The starting design is a nanobody against a DUF1120 domain-containing protein from Erwiniaceae.

Target sequence: MELKRMLSAITLLTGMMLSTVVPASTQATLQIRGTIQPASCDIRFDGGGILDWQQISAASLSSSKSTPLTTKNIKLNISCDTPTLFAVRARDIAQKAGEAKIDGKAAETSFSLGATEAGKNIGAYRIHTPADRSMVDGHPMQKITVSADEGKSWAEAKGSVLWKYQGEELVSFTSDMLRVPIPAKNVVFDMNVTPWIVALDALGTSDEVTIAGSATFDIVYL

Starting design: QVQLQESGGGLVQAGGSLRLSCAASGYPFSLLTAGWYRQAPGKEREFVAAINIIGGTSYADSVKGRFTISRDNAKNTVYLQMNSLKPEDTAVYYCAATRGGVNGESYWGQGTQVTVSS

Modelled complex:
């Protein structure tokens, strides 16, 4: 009886003496964290990037001259996570790229509408961007400028541009004061697209012809 | 507040050269787009040249090939090298700078006189 009480008393005292003690730290650690990331912008067209002239009556086309179609509008949107210096370049990727003509005349601004099954050129389209219908960070775009040398020098700033198909010219935006590319987060290029169908005589068929123009628009970080 | 001080103006004979300098203070110059404007008597102030923070340049067509803009961020200075000067280049030349994008603040120097004699 008494040995069990003494063992119980010793066990209780021992239990009370085995309290957990958290050691005080004589050291504190500072961690420096972060991530260096490249600029990130998203580029997309409204409406999935599709302009469709649907059914074009052959009766509406000239037999001997290029015929312009109704101009359609589309918007190219660029959204960046921070204010970013960038430009955009367009490249024609359609069949017969670089071979499109309007009334037999070539131009750097003539994007291809593709070819018939017989390999005939269907026509060209032009893309016009007016600055005053375009937006930079919620304000009307003041001026547009271009570079032919990968952003080293910039042309005299203008109120509009006709896009070139070769993928060599950089297109950017500026203000009346700055006149060189300026940083932005959100940019909208307004685009007016006008197709020109070759003369029916040059097309060489009365069969159904599918217009298949295609171009890429790429961000170039400056 | 950004402060701009031009120097290097003066009188020069046609065909000659001048180098304008513009010293900036009150803001990190490496973060400024900088440029030059000019104003002849009785005319509107006109753009001459600009250089952005990454060294991209733009020129008015009337000076392209004759004038060169450059920057030295270590000296907080933008330069305008003016070659093959013509009497038509006679004007007060203003240094200009902006900080930020489309809504950025713009700053002007006091101007320096350039006179090209025939």

Residues are numbered sequentially along each chain, not by an antibody scheme. Every structure and every effect on binding described here is computed, and none is measured.

The binder sits mainly on the target loop from Asp176 to Val180. Its Tyr37, Thr98, Ser106 and Trp108 gather around target Met177, while Thr33, Phe47, Ala50 and Asn52 cover the next residues of that loop. CDR2 also runs along target Lys152 to Ala155 and reaches Leu85 and Leu222. From CDR3, Val102 touches target Val136 and Ile182, and Asn103 hydrogen-bonds to His139. Each step is compared with the best design so far, called the parent sequence.

The first swap is T57L, and the predicted hold on the target is neither tighter nor looser. Binder Thr57, in CDR2, pairs its backbone with target Lys152 and Trp154 and makes a further hydrogen bond to the Lys152 backbone. Leucine loses that extra bond but keeps the pairing, which suggests that the main chain matters more here than the hydroxyl. The parent sequence stays.

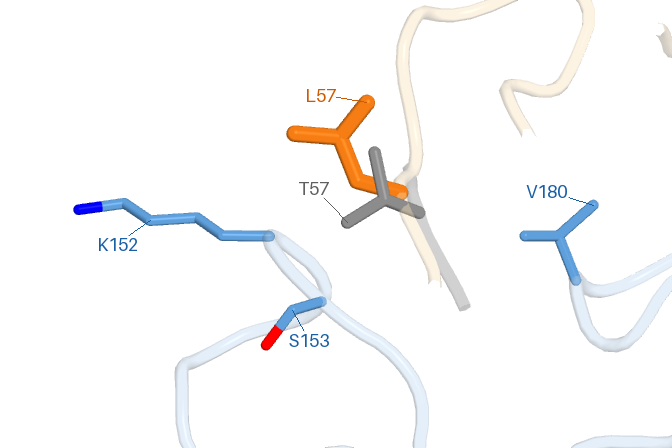
T57L near target Lys152, Ser153 and Val180, with the old side chain gray, the new one orange and target residues blue. Here and below, any dashes link polar atoms that lie close in one sampled model; a bond that most other predictions lack is treated as absent in the text.

With N52F + N103T, predicted binding moves downward. In the parent sequence, binder Asn52 rests on target Val180, and Asn103 both packs and hydrogen-bonds against His139. The variant has no reliable pose, so its contacts cannot be read. A bulky ring at 52 or a shorter polar side chain at 103 could be responsible, and neither swap is kept.

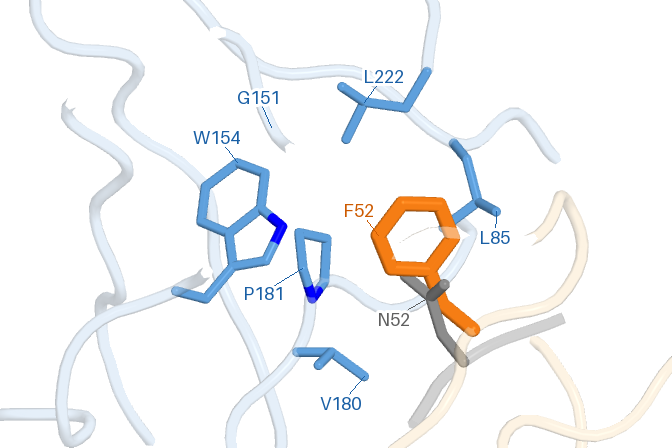
N52F with target Leu85, Trp154, Val180, Pro181 and Leu222.

When N52Y is introduced, predicted binding is greatly weakened. Target Val180 might seem a natural partner for an aromatic ring, but the model can no longer place the binder with confidence. The space that binder Asn52 occupies is probably too small for tyrosine, and the swap is dropped.

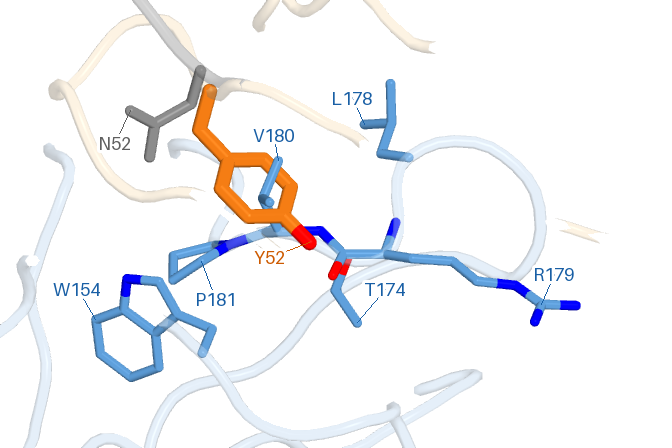
N52Y laid onto the earlier design's pose, with target Trp154 and Leu178 to Pro181.

The variant G56R + T57D is predicted to underperform the parent sequence by a wide margin. Binder Gly56 only grazes target Gly151, Lys152, Trp154 and Val180, next to the backbone pairing at Thr57. No dependable pose emerges. Arginine may crowd this turn or restrict its shape, and aspartate may sit poorly beside the target backbone, but the effects cannot be separated. Both are discarded.

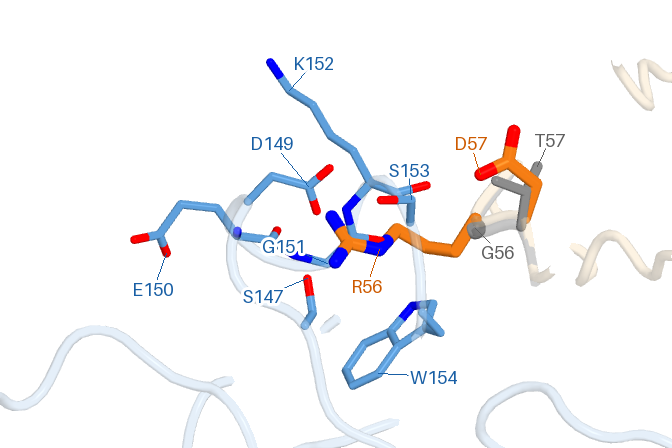
G56R + T57D laid onto the earlier design's pose, with target Asp149 to Trp154.

For S58Q + A96G, the computed hold is much looser. Binder Ser58 hydrogen-bonds to the backbone of target Trp154, Ala155 and Arg179, linking two target loops, while Ala96 in CDR3 just brushes Met177. The variant's placement is uncertain. Glutamine may be too long for the serine's niche, and glycine may loosen the base of CDR3. Neither is carried forward.

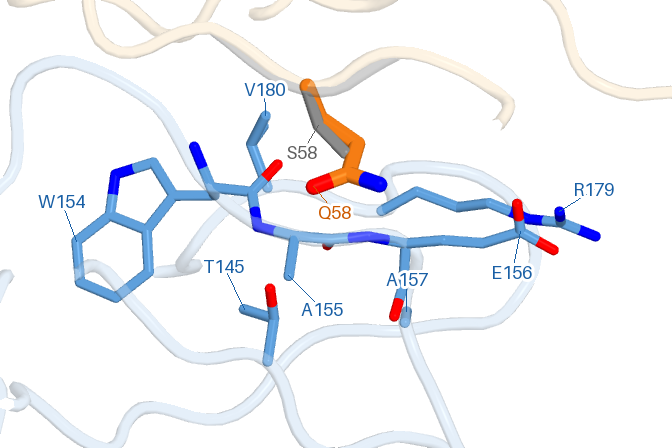
S58Q laid onto the earlier design's pose, with target Trp154 to Ala157, Arg179 and Val180.

A50Y sends predicted binding sharply downward. The methyl group of binder Ala50 lies against target Val180, and with tyrosine there the model finds no convincing pose. The likely reason is that the two surfaces already meet too closely to admit a ring, so alanine stays.

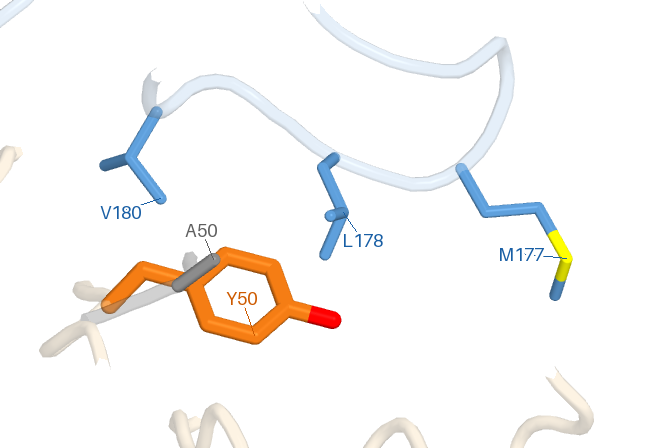
A50Y with target Met177, Leu178 and Val180.

Introducing S58I greatly weakens predicted binding. Isoleucine is branched and has no hydroxyl to offer the target backbone around Trp154 and Arg179. With no trustworthy pose the cause remains an inference, but both its bulk and its lack of polarity look ill suited to this spot. The swap is not kept.

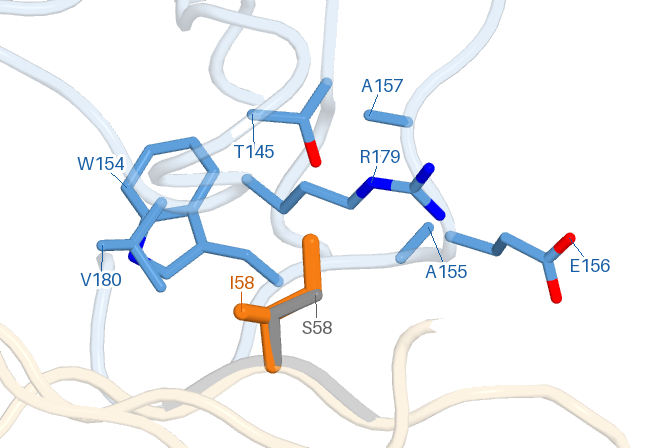
S58I laid onto the earlier design's pose, with target Trp154 to Ala157, Arg179 and Val180.

S106G is expected to perform like the parent sequence. Binder Ser106 packs against target Met177, which glycine hardly reaches. Elsewhere, binder Phe47 and Ala50 gain contact with target Leu178, while Tyr37 and Ser58 lose hydrogen bonds to the backbone of target Asp176 and Arg179, respectively. Gains and losses appear to balance, and the parent sequence stays.

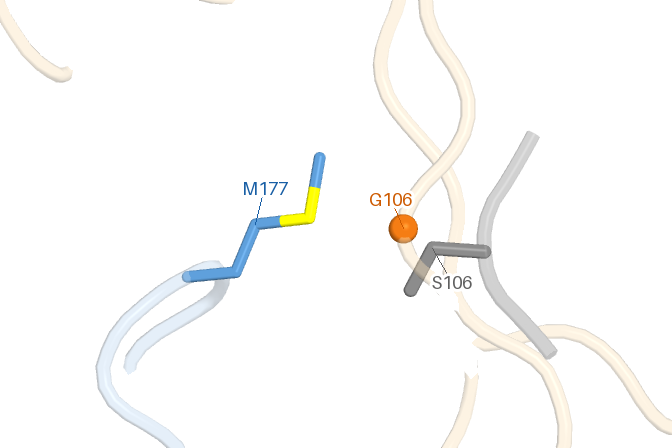
S106G beside target Met177.

With N52F alone, the predicted hold is much looser. The contact of binder Asn52 with target Val180 gives way to an unsettled pose, as it does with tyrosine. Ring size is therefore a likelier problem than the tyrosine hydroxyl. This swap could account for the decline of N52F + N103T, although why that pair suffers less is unexplained. Asparagine stays.

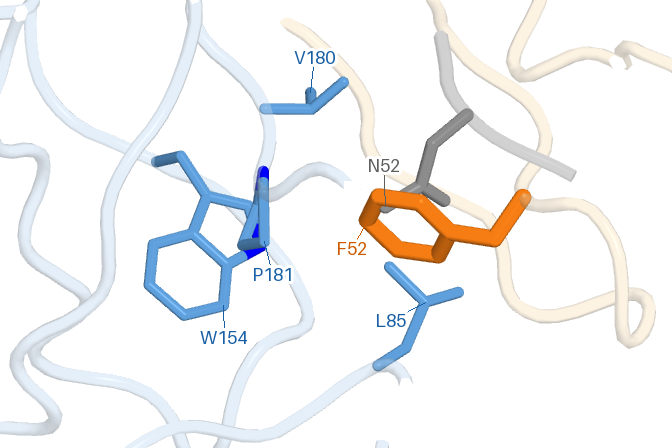
N52F with target Leu85, Trp154, Val180 and Pro181.

For I54L + G56S, the predicted direction is downward. Binder Ile54 sits on the hydrophobic pair of target Leu85 and Leu222, with Gly56 close to the loop around target Lys152. The variant cannot be positioned reliably. Leucine moves the branch point and serine takes away glycine's backbone freedom, either of which could disturb the tip of CDR2. Both are dropped.

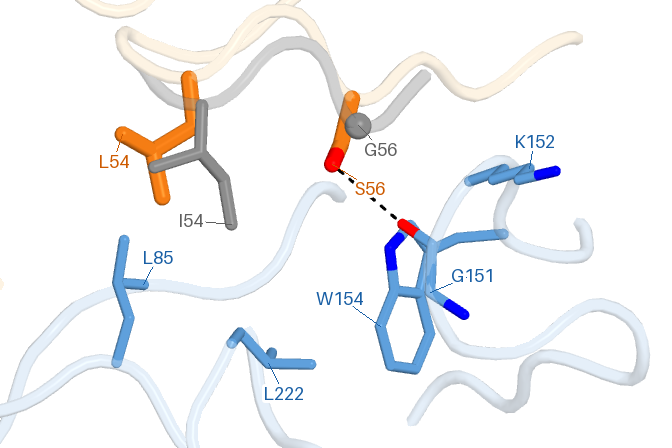
I54L + G56S with target Leu85, Gly151, Lys152, Trp154 and Leu222.

When S58M goes in, predicted binding is weakened, though less than with isoleucine. Methionine is flexible, but it cannot reproduce the serine's hydrogen bonding to the target backbone, and the pose is again uncertain. The position seems to call for something small and polar, and binder Ser58 stays.

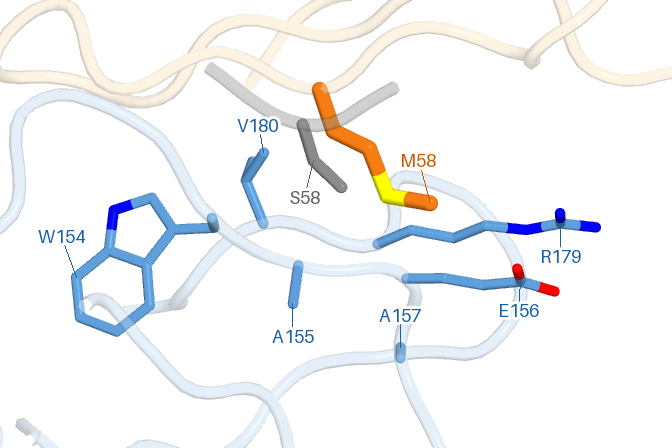
S58M with target Trp154 to Ala157, Arg179 and Val180.

A34M + I54V is predicted to outperform the parent sequence by a wide margin. Binder position 34, in CDR1, makes no lasting target contact as either alanine or methionine. Val54 packs on target Leu85 and Leu222 just as isoleucine does. Binder Tyr37 loses its bond to the target Asp176 backbone and Thr98 leaves Met177, so the contacts do not explain the gain. Methionine may support the binder's core, or the smaller valine may seat better, but neither is tested alone. The pair becomes the parent sequence.

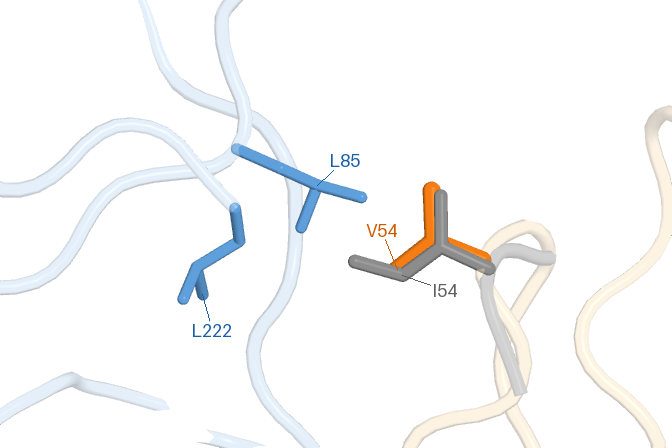
I54V against target Leu85 and Leu222.

Next is V102I, and the computed hold is tighter. In the parent sequence, binder Val102 packs only on target Val136. Isoleucine keeps that contact and extends to His139, Gln142, Ser175 and Ile182, while binder Thr57 regains a hydrogen bond to the target Lys152 backbone. The added carbon appears to fill this partly hydrophobic hollow more completely. The swap joins the parent sequence.

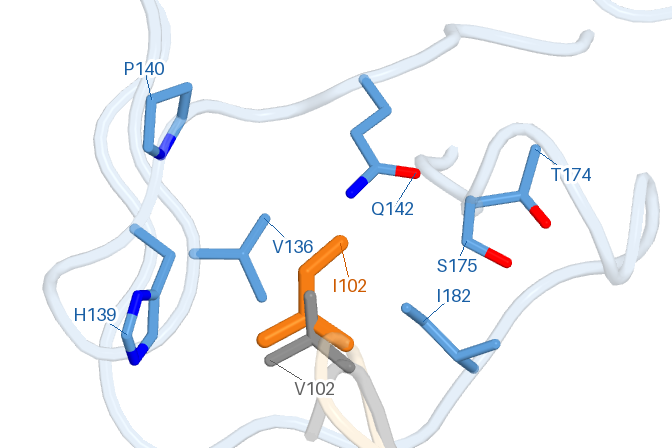
V102I with target Val136, His139, Gln142, Ser175 and Ile182.

With S58H + I102Y, predicted binding moves steeply downward. Binder His58 still bonds to the target Trp154 backbone and now packs on Glu156 and Arg179, but it loses the serine's bond to the Arg179 backbone. Tyr102 keeps no stable target contact, giving up the hollow that isoleucine fills. Binder Ile53 also comes off target Leu85, and Asp61 off Glu156. Both new side chains look oversized, though their shares of the loss are unknown, and neither is kept.

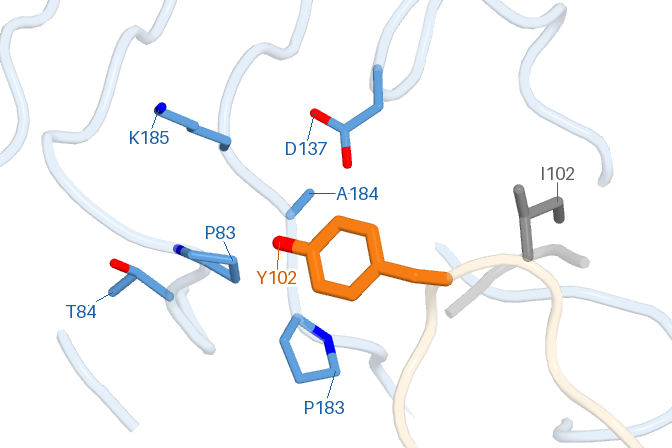
I102Y with the old binder laid onto the new pose, near target Pro83, Thr84, Asp137 and Pro183 to Lys185.

When T98E is introduced, predicted binding is improved. In the parent sequence, binder Thr98 touches only target Leu178. Glutamate packs on both Met177 and Leu178 and hydrogen-bonds to Ser175. Its longer chain probably lets the carbons lie along the hydrophobic residues while the carboxylate reaches a polar partner. Binder Phe47 and Ala50 also gain contact with target Leu178, although Ser58 stops packing on Trp154 and Ile102 on Ser175. The swap is carried forward.

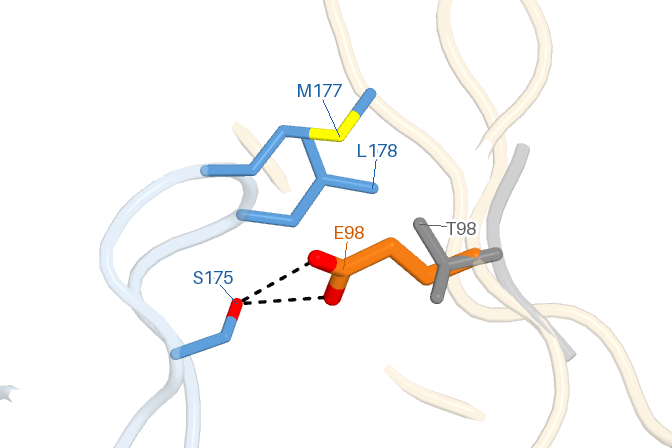
T98E with target Ser175, Met177 and Leu178.

The best design overall is A34M + I54V + T98E + V102I. It is predicted to bind far better than the start, and its interface is modelled with confidence.

Final design: QVQLQESGGGLVQAGGSLRLSCAASGYPFSLLTMGWYRQAPGKEREFVAAINIVGGTSYADSVKGRFTISRDNAKNTVYLQMNSLKPEDTAVYYCAAERGGINGESYWGQGTQVTVSS

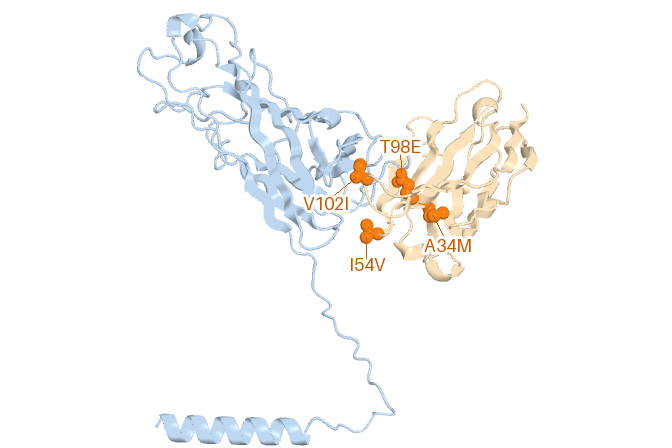
The whole final complex, with the target pale blue, the binder pale orange and the side chains that differ from the start as orange spheres.

The predictions favor a binder that covers target Met177 to Val180 closely, with Tyr37 and Trp108 on Met177, and Thr33, Phe47 and Ala50 on Leu178. In CDR3 they favor a long side chain with a polar tip at 98, where glutamate reaches target Ser175, and a medium aliphatic one at 102, where isoleucine fits between target Val136 and Ile182. Binder Asn103 keeps its bond to target His139. At 54 they favor valine against target Leu85 and Leu222, with the caveat that its evidence is shared with Met34.

Elsewhere in CDR2, the predictions favor small side chains: Ala50 and Asn52 against target Val180, and Ser58 bonding to the target backbone. Position 57 pairs through its main chain and tolerates leucine, much as 106 tolerates glycine. They disfavor aromatic rings at 50 and 52 and every larger residue tried at 58. Replacing Gly56 or placing tyrosine at 102 also looks unfavorable, though those swaps are seen only in pairs.